Minibinder design against a Pseudomonadota acetyltransferase

The target is an acetyltransferase from Pseudomonadota; the sequence shown may be one domain of it.

Target sequence: MLKIIVKFRRFYQVSFSKKIQFLFFTLAKIRVLFFYKYLLKSCGKRNVILKPIFWTPENIAIGDDVIIFNGNRIEAVSEYANTVFSPEIIIESNVSLQQYCHITAAGCLVIGAGTSVLQYVVITDIDHEYESLGISPSLQPLSVKKTKIGKNCFIGAGARILAGTTLGEHCIVGANAVVKGHFPAGCVIAGIPAKIIKRYDPMTNSWCAVDKNKE

Starting minibinder: DDDDDDDFEGHFRVRVELDDGDGLKERILDIYIYDDGDDDDVSVTVRDPNGNFASSLPATARYERRDGKRYYIVDIYNLRSWTVLEVIIELEN

Computed backbone of the complex, before any changes:
Amino acid sequence: MLKIIVKFRRFYQVSFSKKIQFLFFTLAKIRVLFFYKYLLKSCGKRNVILKPIFWTPENIAIGDDVIIFNGNRIEAVSEYANTVFSPEIIIESNVSLQQYCHITAAGCLVIGAGTSVLQYVVITDIDHEYESLGISPSLQPLSVKKTKIGKNCFIGAGARILAGTTLGEHCIVGANAVVKGHFPAGCVIAGIPAKIIKRYDPMTNSWCAVDKNKE
Amino acid sequence: DDDDDDDFEGHFRVRVELDDGDGLKERILDIYIYDDGDDDDVSVTVRDPNGNFASSLPATARYERRDGKRYYIVDIYNLRSWTVLEVIIELEN
């Protein structure tokens, strides 16, 4: 039996540790208003951004009502191996980005509105080429393949969203999944390599398991 | 508990009252919890499906055992009104 209790508290009524946490969130909001807003390519309203490990804010566009937790690496790659790129990382409104994610793009990478990205997630539109034997893959050119996460997705902790991945609206990615490919709206996606395990069926208004005997 | 190394993923839709600066208003919030068994790494996302209010409500979560019962405790910080909602979710055995 599930029980849920909700308690309303004013700031002065909470524990010292909660007061500190409250103040850190408040300072993060203030830091956006006075500093990050002016560094970012564009920045909407009511955003909370905790300190990243590394980022390229001049190539990052953030909508309204976004929260970005601490320790993220958000890197738009403008140049690699003598190739110049015009990257942009677009974080649409109402996105939540948890701690210690790595987002790297050399093209235009979009995280759709309302999407929740849990901790330790990797999202990229970049692969290294590797086919020239005798040359380190790190010295070969980047392969840039469009990656886009649709609206209202849930990206489980530790998931790897690899280059060339597109997710439709309301996709659920299981924890630690390694995802590559094109997934339509309304999918539950899990595993290594990730596969669709459930689809939303609008005829029954329910989520149905995918028959493993098909293809 | 040492045989239960499974991840926990939960979705809870909770009716609450929130103060947006104009007094208390009823909201229905979506609370998503992911716990990989490390209590320090409990992830939580709070959504307001009927509005844009929830992303002004950063949240933290923790797992607790009390008197043989299991709980997720979610603290939702309302930066507009300087209030905290504590949502206590008792899990089934």

The structures and rankings described here are all computed estimates of interface quality, and no experiment stands behind them.

The first mutant was Tyr34Phe/Tyr77Phe, made on the starting design, which served as the first working design. Tyr34, in the binder's second strand, touched the target's Ala157. Tyr77, in the fifth strand, lay against the target's Gln21, Phe22 and Phe25. The mutant ranked better and became the working design. Phe34 reached Gln119 as well as Ala157, and Phe77 kept all three of its neighbors. Nearby, the binder's Thr60 now formed a hydrogen bond with Gln21. Neither tyrosine had hydrogen-bonded to the target, so losing the hydroxyls probably cost little, but the contacts do not fully explain the gain.

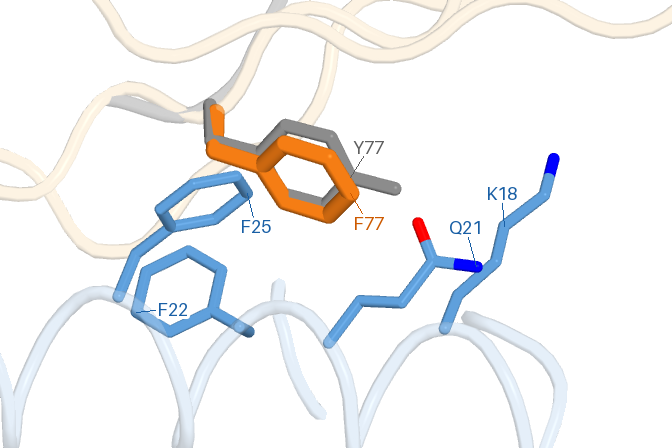
Close-up of Tyr77Phe beside the target's Lys18, Gln21, Phe22 and Phe25, with the old side chain in gray, the new one in orange and target residues in blue. Dashes in these pictures mark polar contacts in a single prediction; the text follows the consensus of the predictions, so the two can differ.

Next came Glu17Tyr/Glu90Leu. Glu17, in the first strand, came only lightly near the target's Phe8. Glu90, in the sixth strand, paired backbone to backbone with the target's Lys3 and also rested its side chain there. This mutant ranked far worse, and the working design stayed as it was. The model gave no dependable placement, so no new contacts can be read. One likely factor is that Leu90 removes a negative charge from beside a positively charged lysine, though the two substitutions were not separated.

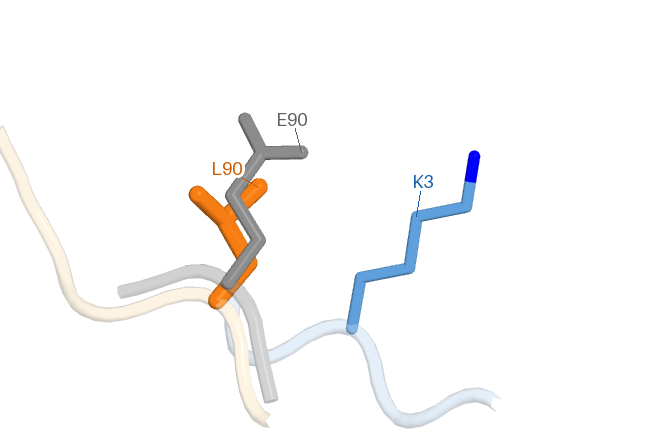
Close-up of Glu90Leu, with the target's Lys3.

The Ser56Pro/Val84Phe mutant changed a loop and the sixth strand. Ser56 had no lasting contact with the target. Val84 paired its backbone with that of the target's Arg9, while its side chain lay on Val14 and Phe22. Predicted binding was stronger, and both substitutions were carried forward. Pro56 now touched the target's Ile67, Asn94 and Ser96. Phe84 kept the backbone pairing and covered Arg9, Val14, Lys18 and Phe22. The larger nonpolar surface at both positions probably helped, but their shares cannot be told apart.

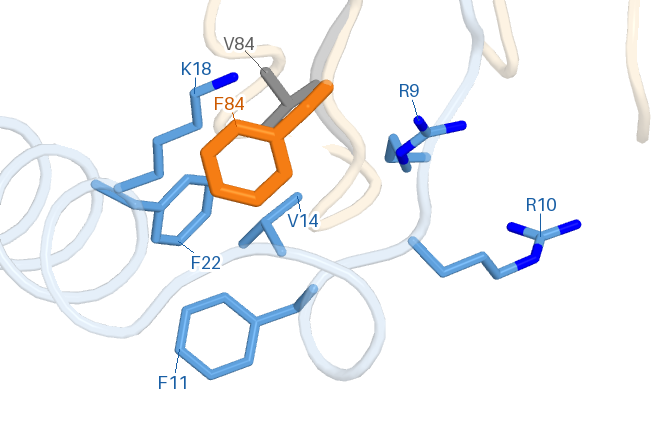
Close-up of Val84Phe among the target's Arg9, Arg10, Phe11, Val14, Lys18 and Phe22.

Four substitutions were combined in Arg15Gln/Phe34Tyr/Ala54Ile/Pro56Lys. Arg15, in the first strand, grazed the target's Val6, and Ala54, in a loop, grazed Asn94. Phe34 sat on Ala157, and Pro56 on Ile67, Asn94 and Ser96. The mutant was expected to be a much weaker binder and was not kept. With no trustworthy pose, its contacts are unknown. Lys56 may have been a poor fit because it puts a charge where a nonpolar ring had met Ile67.

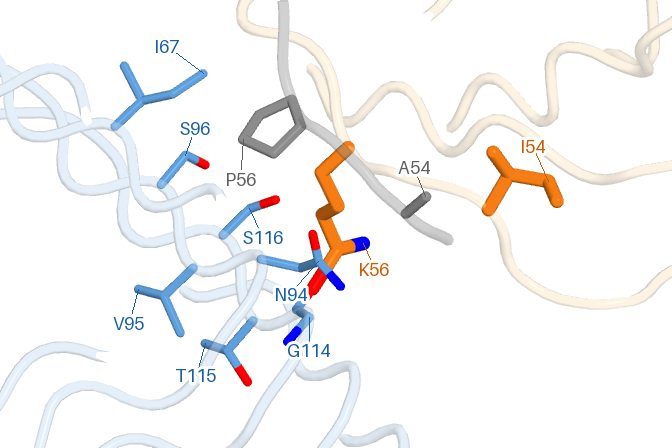
Close-up of Pro56Lys and Ala54Ile, with the target's Ile67, Asn94, Val95, Ser96, Gly114, Thr115 and Ser116.

Phe12Trp/Tyr32Val/Ala54His/Glu92Phe followed. Phe12, in the first strand, rested on the target's Leu2; Tyr32, in the second, on Phe154; Ala54 only brushed Asn94. Glu92, in a loop near the binder's end, used its side chain to hydrogen-bond to the backbone of Met1 and Leu2. The mutant ranked worse, so the working design was unchanged. Trp12 made just a light contact with Ile4, Val32 still met Phe154, and His54 did no more than Ala54. Phe92 touched Met1 alone. Its nonpolar ring cannot replace the lost hydrogen bonds, which may be part of the reason.

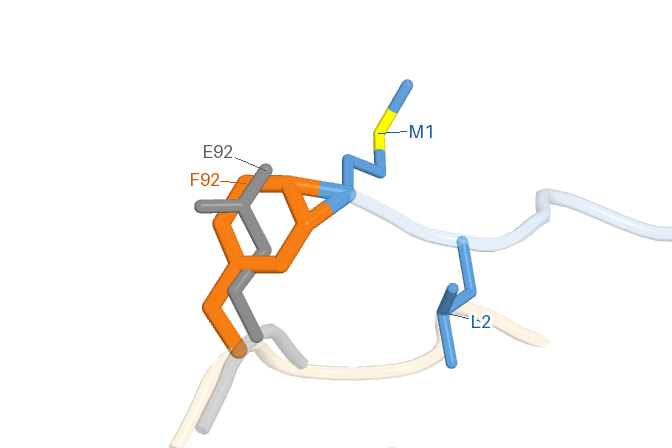
Close-up of Glu92Phe, with the target's Met1 and Leu2.

In Phe34Tyr/Ile89Tyr, the starting tyrosine returned at position 34, where Phe34 had touched Ala157. Ile89, in the sixth strand, lay on the target's Ile4. Predicted binding was weaker, and neither substitution was kept. Tyr34 actually met more of the target, at Gln119, Ala157 and Ala175, and Tyr89 reached both Leu2 and Ile4. Elsewhere, however, the binder's Phe12 lost Leu2, and its Asp19 lost a salt bridge with the target's Arg10. That lost charge pairing may have outweighed the local gains.

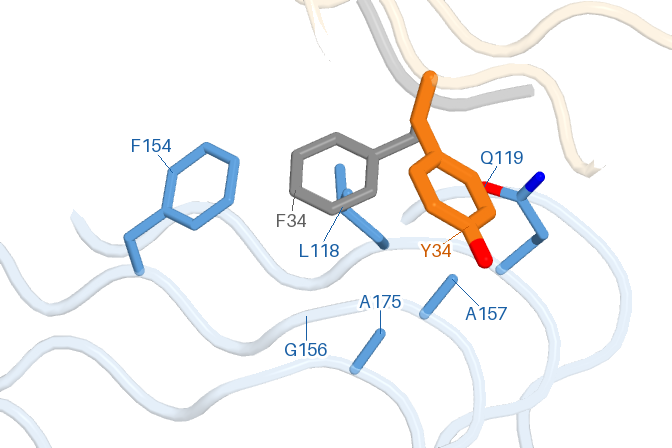
Close-up of Phe34Tyr, with the target's Leu118, Gln119, Phe154, Gly156, Ala157 and Ala175.

Phe34Leu/Phe77Met/Phe84Ile/Glu86Ala replaced three aromatic residues and one acid. Phe34 contacted Ala157; Phe77 lay on Gln21, Phe22 and Phe25; Phe84 covered Arg9, Val14, Lys18 and Phe22. Glu86, in the sixth strand, paired its backbone with Lys7 and formed a salt bridge with the target's Lys18. The mutant ranked far worse and was set aside. Leu34 made only glancing contacts, Met77 kept its three neighbors, and Ile84 held on to just Val14 and Phe22 beyond its backbone pairing. Ala86 kept its backbone pairing but has no charge to offer Lys18, a plausible part of the loss. Asp19 also lost its salt bridge with Arg10.

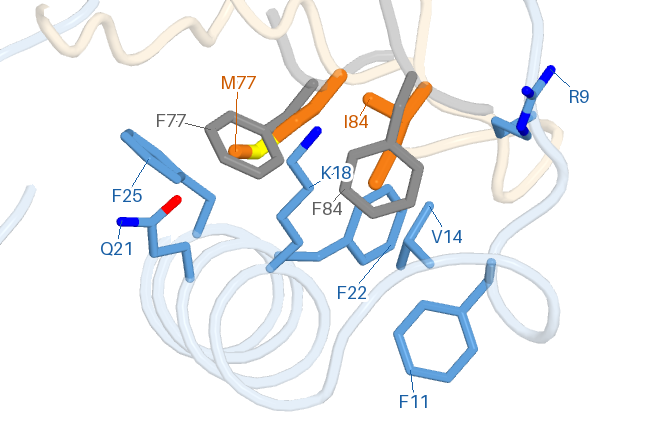
Close-up of Phe84Ile and Phe77Met, with the target's Arg9, Phe11, Val14, Lys18, Gln21, Phe22 and Phe25.

The Asp19Tyr/Ala59Val mutant altered the first and fourth strands. Asp19 held the salt bridge with the target's Arg10, while Ala59 lightly touched Phe25 and Phe69. It was expected to be a far weaker binder, and the working design stood. Tyr19 found no stable partner, and Val59 grazed only Phe69. The binder's Phe12, Leu24 and Thr45 also lost their contacts with Leu2, Phe8 and Gln98, respectively. An uncharged tyrosine cannot form the salt bridge with Arg10, which probably contributed.

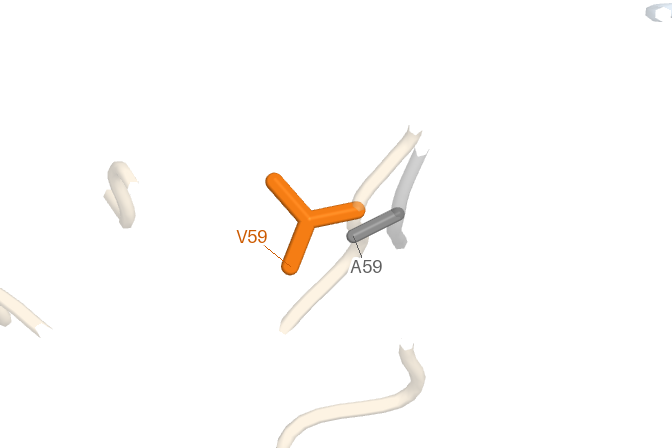
Close-up of Ala59Val, where no target residue is close enough to be drawn.

Pro58Arg/Phe84Arg placed two positive charges at the interface. Pro58, in a loop, rested on the target's Phe25 and Ile67, and Phe84 covered Arg9, Val14, Lys18 and Phe22. The mutant ranked far worse and was dropped. Its placement was too uncertain to read contacts from. Arg84 would probably be repelled by the like charges of Arg9 and Lys18.

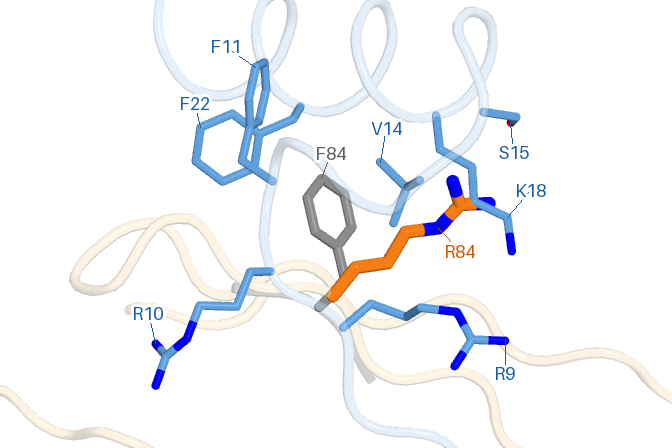
Close-up of Phe84Arg, the variant laid onto the earlier design's pose, with the target's Arg9, Arg10, Phe11, Val14, Ser15, Lys18 and Phe22.

In Arg47Phe/Ala54Ser, the main contact at stake was that of Arg47, in the third strand. Its side chain hydrogen-bonded to the backbone of the target's Asn94, Gly114 and Thr115, and also to Ser116. Ala54 just brushed Asn94. Predicted binding was much weaker, leaving the working design in place. Phe47 lay against Asn94 and Ser116 without any of those hydrogen bonds, and Ser54 made slight contact with Asp65. A nonpolar ring cannot satisfy the polar groups that arginine had met, which is the likeliest reason.

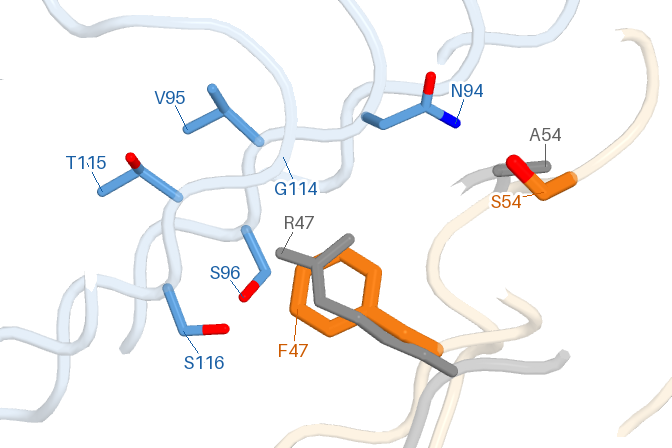
Close-up of Arg47Phe and Ala54Ser, with the target's Asn94, Val95, Ser96, Gly114, Thr115 and Ser116.

Ser43Ala/Ala54Ser/Thr83Ser/Phe84Met mostly made modest changes in size. Ser43, in the third strand, touched the target's Gln119; Ala54 brushed Asn94; Thr83, in the sixth strand, lay on Phe8 and Arg10; Phe84 held its usual four neighbors. The mutant ranked far worse and was not adopted. Ala43 moved to Gln98, Ser54 changed little, Ser83 kept only Phe8, and Met84 lost its side-chain contact with Arg9. The binder's Asp19 again lost Arg10, although Glu86 gained a salt bridge with Arg9. Less side-chain surface at positions 83 and 84 may have contributed.

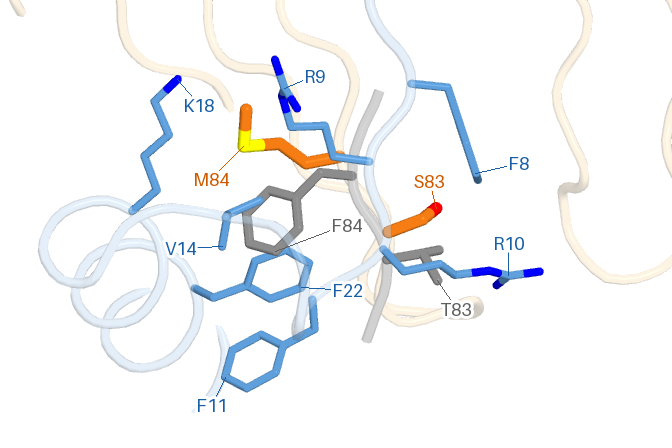
Close-up of Phe84Met and Thr83Ser, with the target's Phe8, Arg9, Arg10, Phe11, Val14, Lys18 and Phe22.

Leu24Pro/Phe34Asn/Pro56Asn/Glu92Asp touched four separate places. Leu24, in the second strand, rested on the target's Phe8, and Phe34 on Ala157. Pro56 met Ile67, Asn94 and Ser96, while Glu92 hydrogen-bonded to the backbone of Met1 and Leu2. This was predicted to be a far weaker binder, and nothing was carried forward. No believable pose emerged. Asn34 and Asn56 both put polar groups where nonpolar side chains had met the target, a possible cause among several.

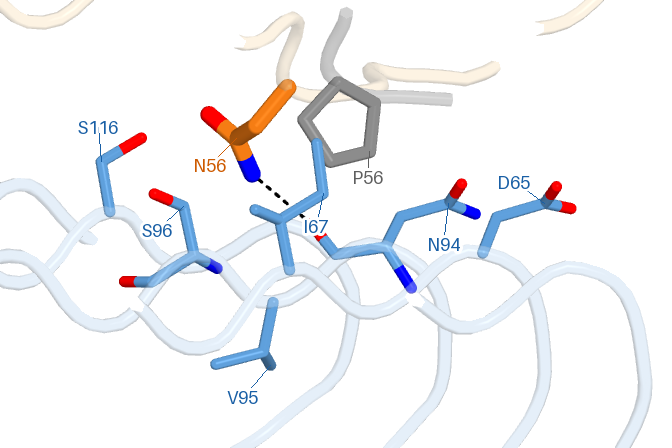
Close-up of Pro56Asn, with the target's Asp65, Ile67, Asn94, Val95, Ser96 and Ser116.

Ala59Phe/Ile89Glu paired a much larger side chain with a charged one. Ala59 made light contact with the target's Phe25 and Phe69, and Ile89 lay on Ile4. The mutant ranked far worse, and the working design remained. Again the model could not settle on a placement. Glu89 would bring a charge up against nonpolar Ile4, which likely counted against it.

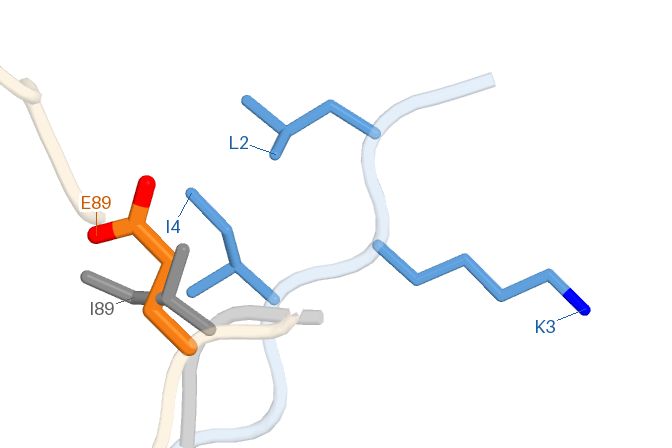
Close-up of Ile89Glu, the variant laid onto the earlier design's pose, with the target's Leu2, Lys3 and Ile4.

Phe34Tyr/Val44Ala/Ser55Thr/Phe77Tyr restored both starting tyrosines alongside two new substitutions. Phe34 touched Ala157, and Phe77 lay on Gln21, Phe22 and Phe25. Val44, in the third strand, made a backbone hydrogen bond to the target's Gln98, and Ser55, in a loop, brushed Asp65 and Asn94. The mutant ranked better and became the working design. Tyr34 met Gln119 and Ala157, Tyr77 kept its neighbors, and Ala44 kept its hydrogen bond. Thr55 settled more firmly on Asp65, perhaps because it is slightly larger, but the contacts changed too little to credit any one substitution.

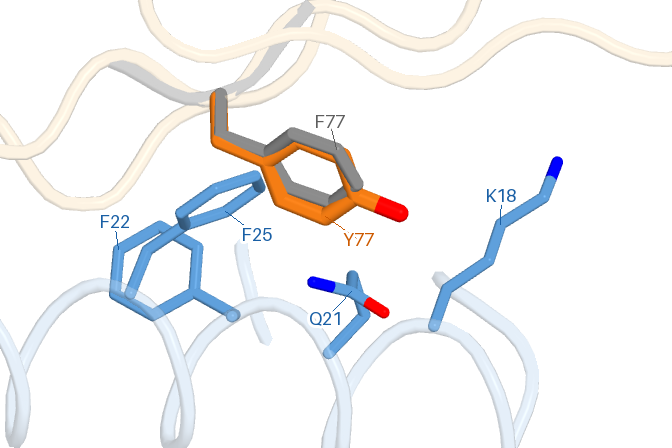
Close-up of Phe77Tyr, with the target's Lys18, Gln21, Phe22 and Phe25.

Phe12Gln/Ala44Glu/Pro56Asp/Glu86Asn was then made on that design. Phe12 rested on Leu2, Ala44 hydrogen-bonded through its backbone to Gln98, and Pro56 touched Ile67 and Asn94. Glu86 formed salt bridges with the target's Arg9 and Lys18. The mutant ranked far worse and was rejected. The binder shifted on the target: Gln12 had no stable contact, Glu44 and Asp56 made only slight ones, and Asn86 kept just its backbone pairing with Lys7. Being neutral, Asn86 cannot form either salt bridge, which probably hurt.

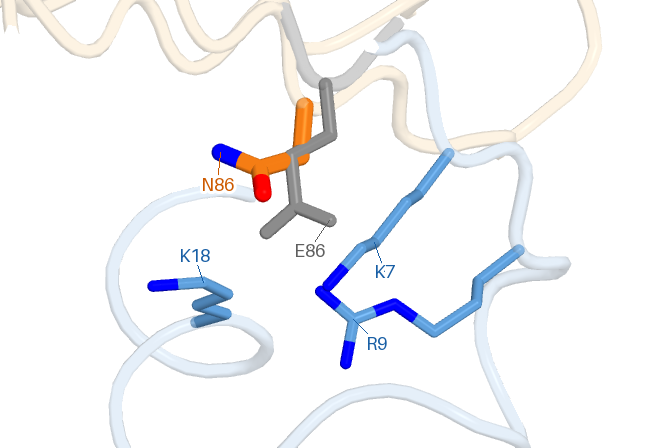
Close-up of Glu86Asn, with the target's Lys7, Arg9 and Lys18.

The best design overall was therefore the Phe34Tyr/Val44Ala/Ser55Thr/Phe77Tyr mutant, which ranked far better than the start. It differs from the start by Val44Ala, Ser55Thr, Ser56Pro and Val84Phe.

Best design: DDDDDDDFEGHFRVRVELDDGDGLKERILDIYIYDDGDDDDVSATVRDPNGNFATPLPATARYERRDGKRYYIVDIYNLRSWTFLEVIIELEN

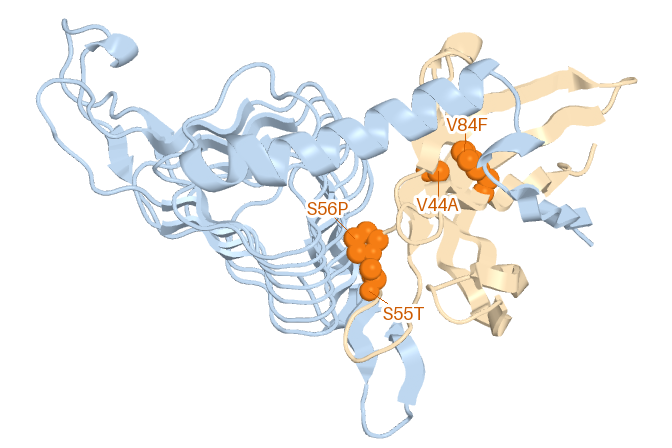
The whole final complex, with the target in pale blue, the binder in pale orange and the side chains that differ from the start as orange spheres.

For this target, the predictions favor a binder whose sixth strand pairs with the target's first residues, from Lys3 to Phe11. Within that strand, position 84 seems to want a large aromatic: Phe84 ranked above mutants with Ile, Met or Arg, and above the original Val. Positions 86 and 90 favor glutamate beside the target's lysines and arginines, and position 89 a nonpolar isoleucine. Asp19 suits Arg10, and Arg47 suits the polar groups around Asn94 to Ser116. Phe12 and Leu24 supply nonpolar contact, as do Pro56 and Pro58 near Ile67. Positions 34 and 77 accept either Phe or Tyr, while position 92 favors a glutamate that can reach the backbone of Met1. The things to avoid are positive charge facing Arg9 and Lys18, neutral replacements for the acids, charged side chains against Ile4 or Ile67, and larger residues at position 59. Since every mutant combined substitutions, each of these preferences is a lead rather than an isolated effect.